# Fitting a nanobody to phosphoglycerate mutase

The site on this phosphoglycerate mutase from Candidatus Woesebacteria posed a mixed chemical problem. A tryptophan and several aliphatic side chains offered greasy surface to bury, while nearby glutamates and a loop with exposed backbone needed either water or polar partners.

Target sequence: MIFYLFRHGDTYCSKYGYPYGKQIESAEIIHDGVSQAKEIAAKLDKEEVGVIYSSPIKRCVQTVEIIKKEVPAIEVVFSQRLEEEKVSRGLENLKDLTQRIKAFLDEIKTVESEKVGVCSHGWPLAVIIAILKKRNILKFDLSNYPKCGELVLIDTE

Starting nanobody: QVQLVESGGGSVQAGGSLRLSCAASGSTFFILTYGWFRQAPGKEREGVAALNLIDGKTYYADSVKGRFTVSLDNAKNTVYLQMNSLKPEDTALYYCAAYHEPVYGPRNPSDAYYWGQGTQVTVSA

Computed backbone of the complex, before any changes:
């Protein structure tokens, strides 16, 4: 299975370096984020990716809706397991985050699709990358923290 | 949860130097930015410096730029604020703060997730 990993398009907070605070679930992508979503759509279309699994958080929804508009044949499937880390809100720890990401990966490994897109947030994607590369998440190099507009390809074969 | 403990405050004459330390403990894995803030008597808390762990860049308030330097010892989970050429105006309670997001500059105090209790810096004329 080949994974096509990406964050939502830029929001005001991600572009200019502000914490989301109370807007963690309501923040919207900005014009640069729309352009990033269109560029990702073109790459997914060229690679013939037929399905995207996405966080249901607003900025991810907006990103995949733009992609679906650009490439109508792509199926979009939402998963709450792809939501942003909740450690900052005291609702989970690293073990909990890792477990919900492993559960997500185990579910999608049973599907017939050989190419899957994944739209999520910085820390869920970092955990996905560590698991797929068989690396310890505690030793994750922050210089490789996923950036908005970046498409990370991981072939697990 | 994260605990932040500041140390290294004290009294110094103008033109002197101090190095503040902020020891981070607990679940520090998700910290992406450390910040230093200060609050003078009768004033609002203000951002002084930030260290973004994603890009390694440091940011400073204009009032301290060129005099203060923020750094991190990853092995000790300890953030430092080196304060040189201190002025009486630098007299304040200094706080360490931490964020779960990448931050590009000293920010509003309401945006930090974790705070230390502060360490006093007093600069005499």
């Amino acid at each position: 299975m080949i994974f096509y990993l990406f964050r939502h398009g830029d929001t005001y907070c991600s572009k200019y370096g502000y914490p989301y605070g109370k807007q963690i679930e309501s923040a919207e992508i900005i014009h640069d984020g729309v352009s990033q979503a269109k560029e990702i759509a073109a790459k997914l279309d060229k690679e013939e990716v037929g399905v995207i699994y996405s966080s249901p958080i607003k900025r991810c929804v907006q990103t995949v809706e733009i992609i679906k508009k650009e490439v109508p044949a792509i199926e979009v499937v939402f998963s709450q397991r792809l939501e942003e880390e909740k450690v900052s809100r005291g609702l989970e720890n690293l073990k909990d985050l890792t477990q919900r990401i492993k559960a997500f990966l185990d579910e999608i490994k049973t599907v017939e699709s050989e190419k899957v897109g994944v739209c999520s947030h910085g820390w869920p994607l970092a955990v996905i990358i560590a698991i797929l590369k068989k690396r310890n998440i505690l030793k994750f190099d922050l210089s490789n923290y996923p950036k908005c507009g970046e498409l990370v390809l991981i072939d697990t074969e | 949860q994260v605990q932040l403990v500041e140390s290294g405050g004290g009294s110094v004459q103008a033109g002197g130097s101090l190095r503040l330390s902020c020891a981070a403990s607990g679940s520090t894995f998700f910290i992406l930015t450390y910040g230093w803030f200060r609050q003078a008597p009768g004033k609002e808390r203000e951002g002084v410096a930030a260290l973004n762990l994603i890009d390694g860049k440091t940011y400073y308030a204009d009032s301290v730029k060129g005099r203060f330097t923020v750094s991190l010892d990853n092995a000790k989970n300890t953030v430092y604020l080196q304060m040189n050429s201190l002025k009486p105006e630098d007299t304040a309670l200094y706080y360490c703060a931490a964020y779960h997001e990448p931050v590009y500059g000293p920010r509003n105090p309401s945006d930090a997730y974790y705070w230390g209790q502060g360490t006093q810096v007093t600069v005499s004329a």

Every structure and binding outcome here was computed, and nothing was measured. Numbering runs sequentially along each chain and follows no antibody scheme.

In the starting model, the binder's Phe29, Phe30 and Leu32 in CDR1 gathered around target Trp123. Ile54 in CDR2 lay against target Leu142 and Tyr145, and CDR3 reached from the target's Tyr16–Tyr20 loop to its Glu85 and Ser88. Each variant was built on, and compared with, the best design so far, the incumbent.

## p.Phe30Tyr/p.Ile54Met

With p.Phe30Tyr/p.Ile54Met, the modelled complex seemed more loosely bound. Tyrosine kept the phenylalanine's contacts with target Val87, Leu94, Leu97 and Trp123 but lost Glu85, while methionine kept target Tyr145 and lost Leu142. Either a hydroxyl in greasy surroundings or poorer CDR2 packing could have been responsible. The starting design stayed.

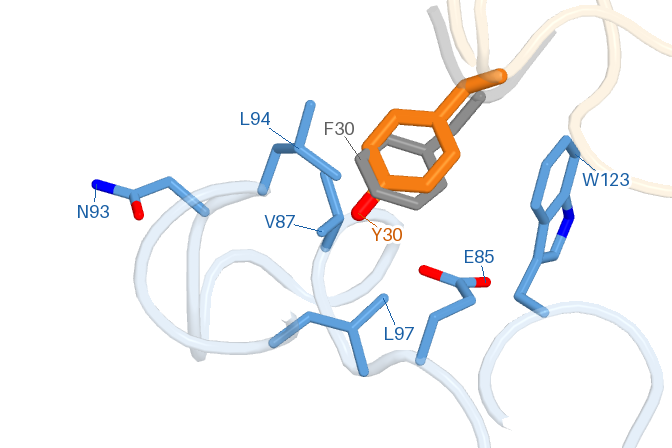
The p.Phe30Tyr site, with the old side chain gray, the new one orange, and target residues including Leu94 and Trp123 blue. In every panel, a dashed line is a polar contact in that particular model; the text follows the consensus of the predictions, so the two can differ.

## p.Phe29Gly

The p.Phe29Gly substitution was predicted to destabilize the complex severely. The ring had spanned target Leu94, Trp123, Ile137 and Leu138, and without it no reliable pose emerged. Glycine removes that packing and makes a loop more flexible, either of which may have mattered. Phe29 was retained.

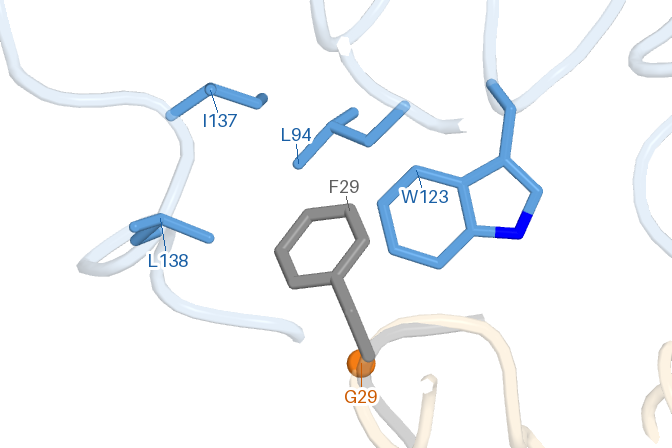
The p.Phe29Gly variant laid onto the earlier pose, beside target Leu94, Trp123, Ile137 and Leu138.

## p.Tyr99Gln

In the prediction, p.Tyr99Gln made the binder stickier toward the target. This CDR3 tyrosine had rested on target Pro19, which glutamine only grazed. Binder Val103 moved from target Pro19 to Gly17, binder Tyr104 reached target Lys15, and binder Glu101 came near the like charge of target Glu84. These mixed changes did not clearly explain the gain, but the variant became the incumbent.

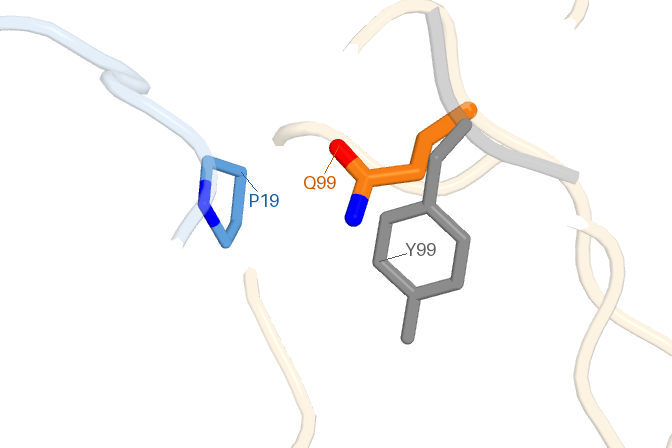
The p.Tyr99Gln substitution beside target Pro19.

## p.Phe30Pro/p.Gln99Tyr

With p.Phe30Pro/p.Gln99Tyr in place, the nanobody was expected to bind far worse. Proline touched target Trp123 and Phe140 but gave up the phenylalanine's other partners. The pose shifted, and binder Phe29 left target Ile137 and Leu138 for Glu85 and Val87. Proline may have distorted CDR1, although returning tyrosine to target Pro19 also undid the previous improvement. Neither was kept.

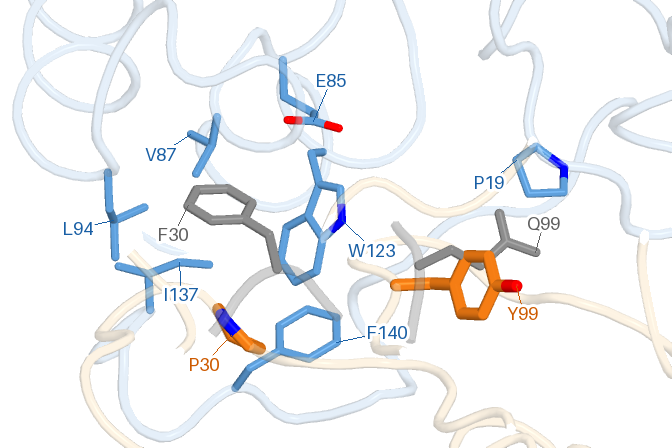
The p.Phe30Pro/p.Gln99Tyr pair with target residues including Pro19, Trp123 and Phe140.

## p.Leu32Phe/p.Ile54Phe

For p.Leu32Phe/p.Ile54Phe, computed binding showed a large loss against the incumbent. Binder Leu32 had fitted against target Trp123, Leu142 and Tyr145, and binder Ile54 against that same tyrosine. The variant could not be placed with confidence and was dropped. One or both rings may have been too bulky.

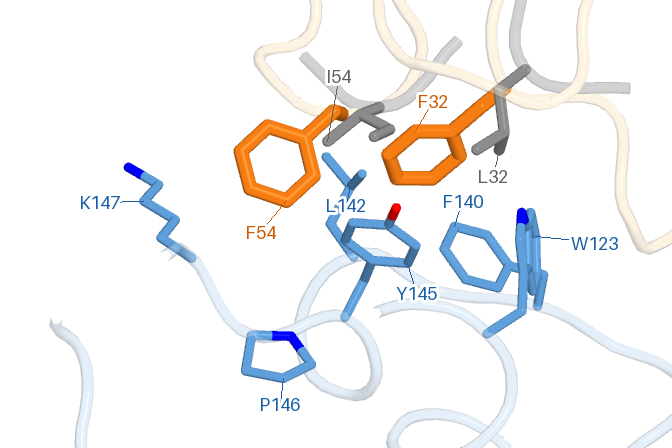
The p.Leu32Phe/p.Ile54Phe pair with target residues including Trp123, Leu142 and Tyr145.

## p.Phe29Leu/p.Phe30Arg

With p.Phe29Leu/p.Phe30Arg, the predicted association seemed far looser. Both phenylalanines had leaned on target Leu94 and Trp123, and their replacement left no convincing pose. Burying arginine among hydrocarbons would be costly, but the smaller leucine could also have contributed. The incumbent stood.

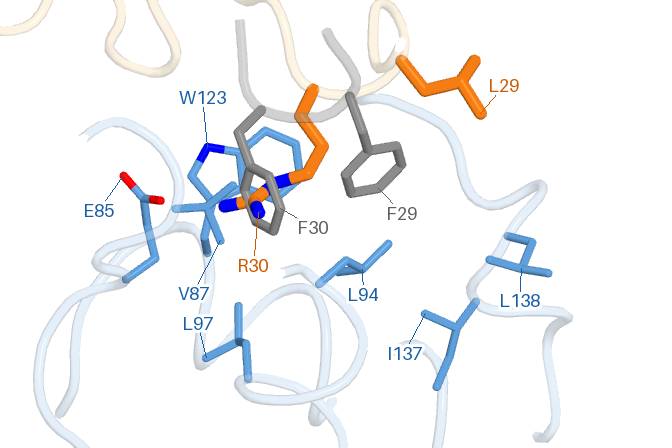
The p.Phe29Leu/p.Phe30Arg pair with target residues including Leu94, Trp123 and Ile137.

## p.Phe30His

On its own, p.Phe30His was computed to destabilize the complex greatly. No dependable binding geometry replaced the phenylalanine's fit against target Val87, Leu94, Leu97 and Trp123. A flat ring was apparently insufficient when it was smaller and more polar, and histidine was discarded.

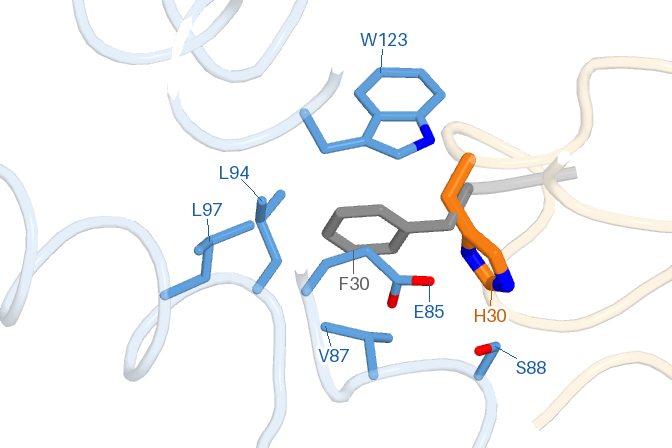
The p.Phe30His substitution with target residues including Val87, Leu97 and Trp123.

## p.Phe30Met

In the model, p.Phe30Met left the binder about as sticky as before. Methionine kept target Glu85, Val87 and Trp123, lost Leu94 and Leu97, and added a backbone hydrogen bond to Trp123. That bond and rearranged CDR3 contacts may have offset the lost packing. The incumbent kept Phe30.

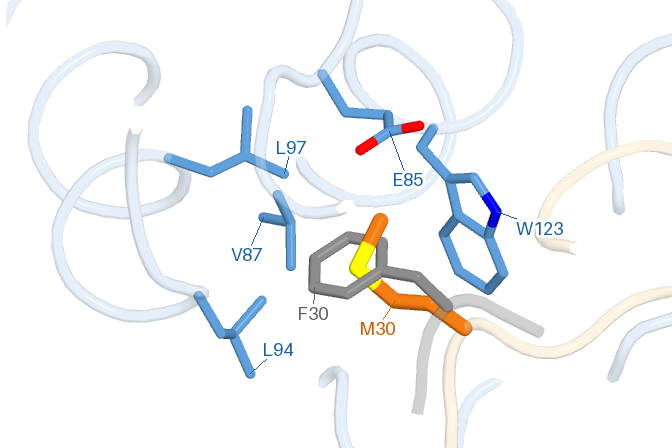
The p.Phe30Met substitution among target Glu85, Val87, Leu94, Leu97 and Trp123.

## p.Gly105Gln/p.Tyr113His

Carrying p.Gly105Gln/p.Tyr113His, the nanobody was predicted to bind better. Neither CDR3 position had held a steady contact in the incumbent. Now Gln105 lay against target Tyr16, and His113 against target Pro19 and Ser88. Binder Gln99 also gained a hydrogen bond to the backbone of target Gly17, and binder Phe30 a backbone hydrogen bond to target Trp123. The credit could not be divided, and both substitutions went forward.

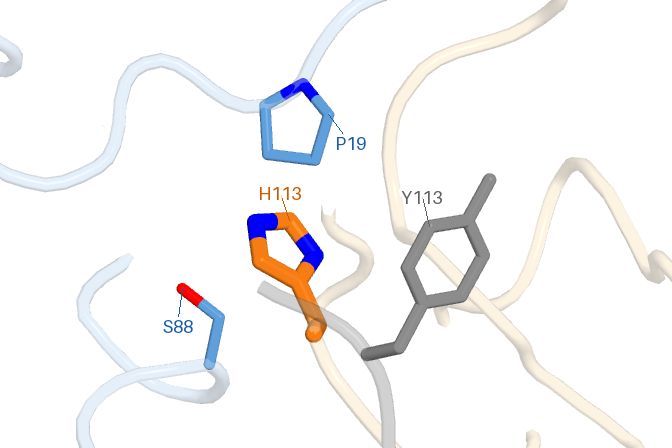
The p.Tyr113His substitution beside target Pro19 and Ser88.

## p.Phe30Met alongside Gln105 and His113

With p.Phe30Met on this background, the modelled complex seemed more tightly bound. Methionine again gave up target Leu94 and Leu97, but it recovered target Glu85, which the phenylalanine no longer contacted. Binder His100 also gained a backbone hydrogen bond to target Trp123. Since methionine's own contacts matched those in its earlier, neutral variant, its value probably depended on the altered CDR3. Met30 joined the incumbent.

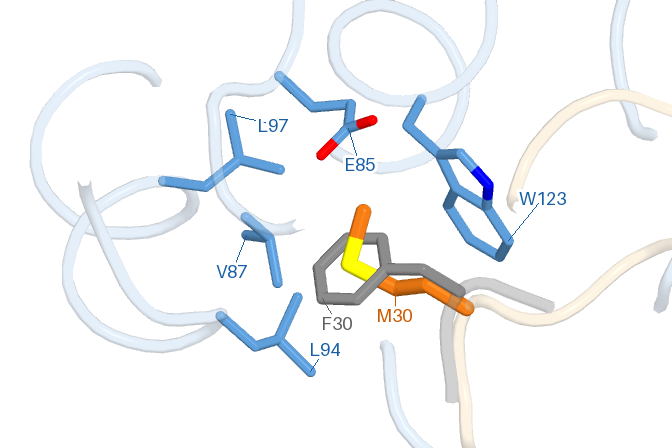
The p.Phe30Met substitution with target residues including Glu85, Val87 and Trp123.

## p.Val103Ile/p.Tyr104Arg

For p.Val103Ile/p.Tyr104Arg, predicted binding fell below the incumbent's. The old CDR3 residues had only brushed the target. Isoleucine now lay along target Gly17 to Pro19, while arginine hydrogen-bonded to the backbone of target Ser14 and Lys15 and paired its own backbone with Gly17. However, binder Gln99 lost its bond to that glycine, and binder Pro102 left target Tyr145. The new contacts may have displaced more useful ones, and neither substitution was kept.

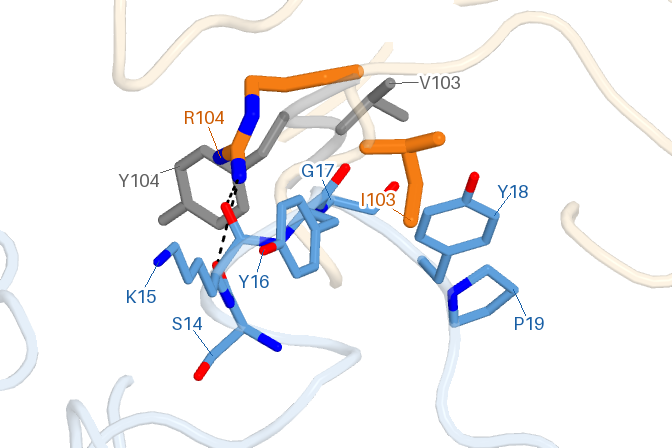
The p.Val103Ile/p.Tyr104Arg pair along target Ser14 to Pro19, with the old binder laid onto the new pose.

## p.Phe29Ile/p.Gln99Gly

Together, p.Phe29Ile/p.Gln99Gly strongly destabilized the predicted complex. Isoleucine kept target Leu138 and reached Phe140 but lost Trp123 and Ile137. Glycine surrendered the glutamine's hold on target Gly17 and Pro19, and binder Met30 lost its backbone bond to target Trp123. With both loops disturbed, neither substitution could be blamed alone. The incumbent remained.

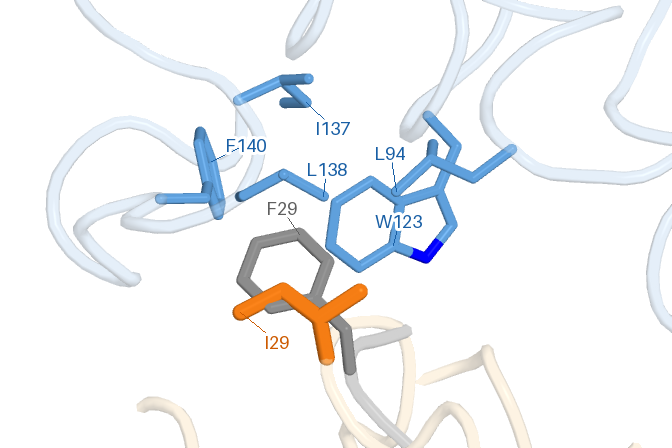
The p.Phe29Ile substitution with target residues including Trp123, Ile137, Leu138 and Phe140.

## p.Glu101Trp/p.Asn108Tyr

The p.Glu101Trp/p.Asn108Tyr pair made the modelled binder far less sticky. Tryptophan removed the like-charge pairing with target Glu84, met target Pro19 and Ile24, and hydrogen-bonded to Glu85. Further along CDR3, asparagine had skimmed target Tyr18, and tyrosine found no steady partner. Binder Met30 and Gln99 lost their hydrogen bonds to the target, which perhaps outweighed any electrostatic relief. The pair was dropped.

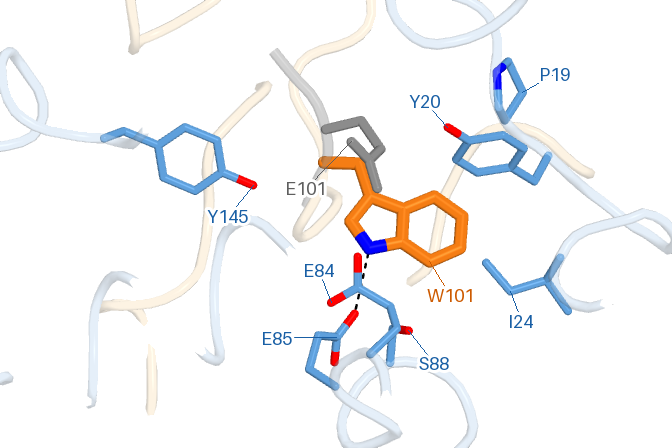
The p.Glu101Trp substitution with target residues including Pro19, Ile24, Glu84 and Glu85.

## p.Tyr104Lys/p.Asn108His

With p.Tyr104Lys/p.Asn108His, the nanobody was expected to bind worse. Lysine replaced the tyrosine's glancing contacts with a backbone-to-backbone bond to target Gly17, while histidine made no lasting contact. Again binder Gln99 lost its bond to target Gly17 and binder Pro102 left target Tyr145, suggesting the same unfavorable exchange. The incumbent was unchanged.

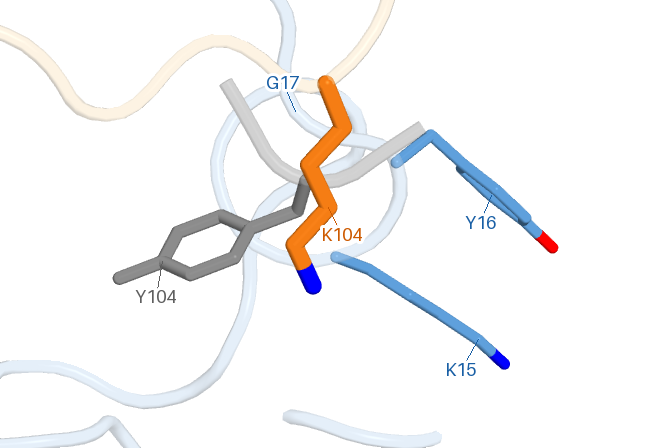
The p.Tyr104Lys substitution beside target Lys15, Tyr16 and Gly17, with the old binder laid onto the new pose.

## p.Asn108His

For p.Asn108His alone, computed binding was about level with the incumbent's. Histidine, like asparagine, scarcely reached target Tyr18, and new contacts between binder Tyr104 and target Tyr16 brought no evident benefit. This pointed to lysine as the likelier liability in the preceding pair. Asn108 stayed.

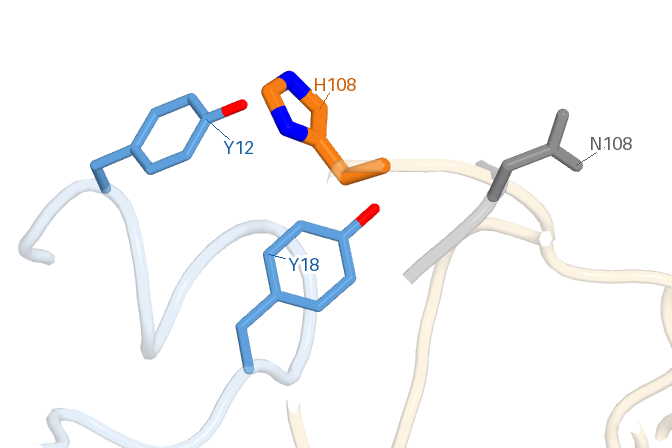
The p.Asn108His substitution near target Tyr12 and Tyr18.

## p.Tyr104Arg

With p.Tyr104Arg alone, the predicted complex seemed more loosely bound. Where tyrosine had made only light contact, arginine bonded to the backbone of target Lys15 and Gly17. Once more the binder lost Gln99's hydrogen bond and Pro102's packing. Every basic replacement at binder position 104 shared this pattern, suggesting competition with Gln99 for target Gly17. Tyr104 was retained.

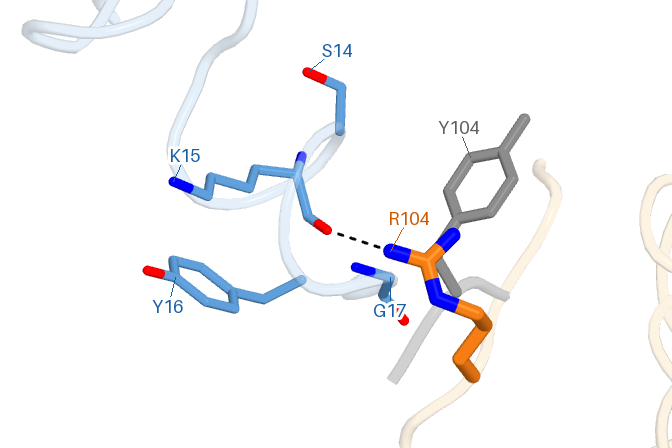
The p.Tyr104Arg substitution along target Ser14 to Gly17, with the old binder laid onto the new pose.

## The design carrying p.Phe30Met/p.Tyr99Gln/p.Gly105Gln/p.Tyr113His

The best design combined these four substitutions. Its interface was modelled with confidence, and it was predicted to bind far better than the starting nanobody.

Final sequence: QVQLVESGGGSVQAGGSLRLSCAASGSTFMILTYGWFRQAPGKEREGVAALNLIDGKTYYADSVKGRFTVSLDNAKNTVYLQMNSLKPEDTALYYCAAQHEPVYQPRNPSDAHYWGQGTQVTVSA

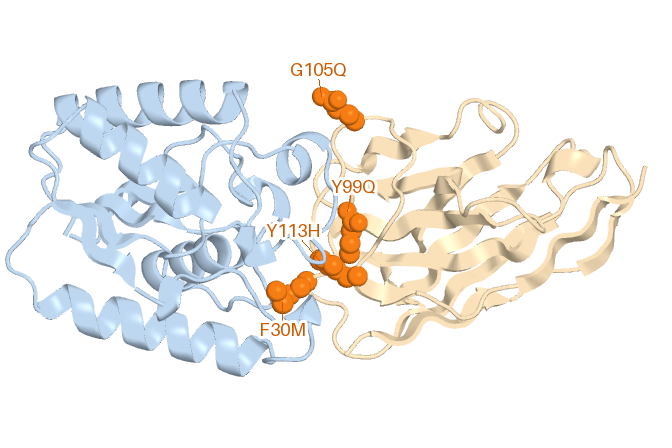
The whole final complex, with the target pale blue, the binder pale orange, and side chains that differ from the start as orange spheres.

Around target Trp123, the predictions favored a hydrophobic CDR1, with phenylalanine at binder position 29 and methionine or phenylalanine at 30. Methionine led only after CDR3 had changed. Aliphatic Leu32 and Ile54 covered target Leu142 and Tyr145. Glycine at 29 and histidine at 30 were strongly disfavored, as were paired changes that put proline or arginine at 30, or rings at 32 and 54.

In CDR3, the predictions favored moderately sized polar side chains: Gln99 at the backbone of target Gly17, and Gln105 together with His113 against target Tyr16, Pro19 and Ser88. Binder His100 hydrogen-bonded to target Glu85, though it was never varied. The changes to avoid were basic residues at binder position 104 and the bulky aromatic pair at 101 and 108, all of which made new local contacts while disrupting existing ones.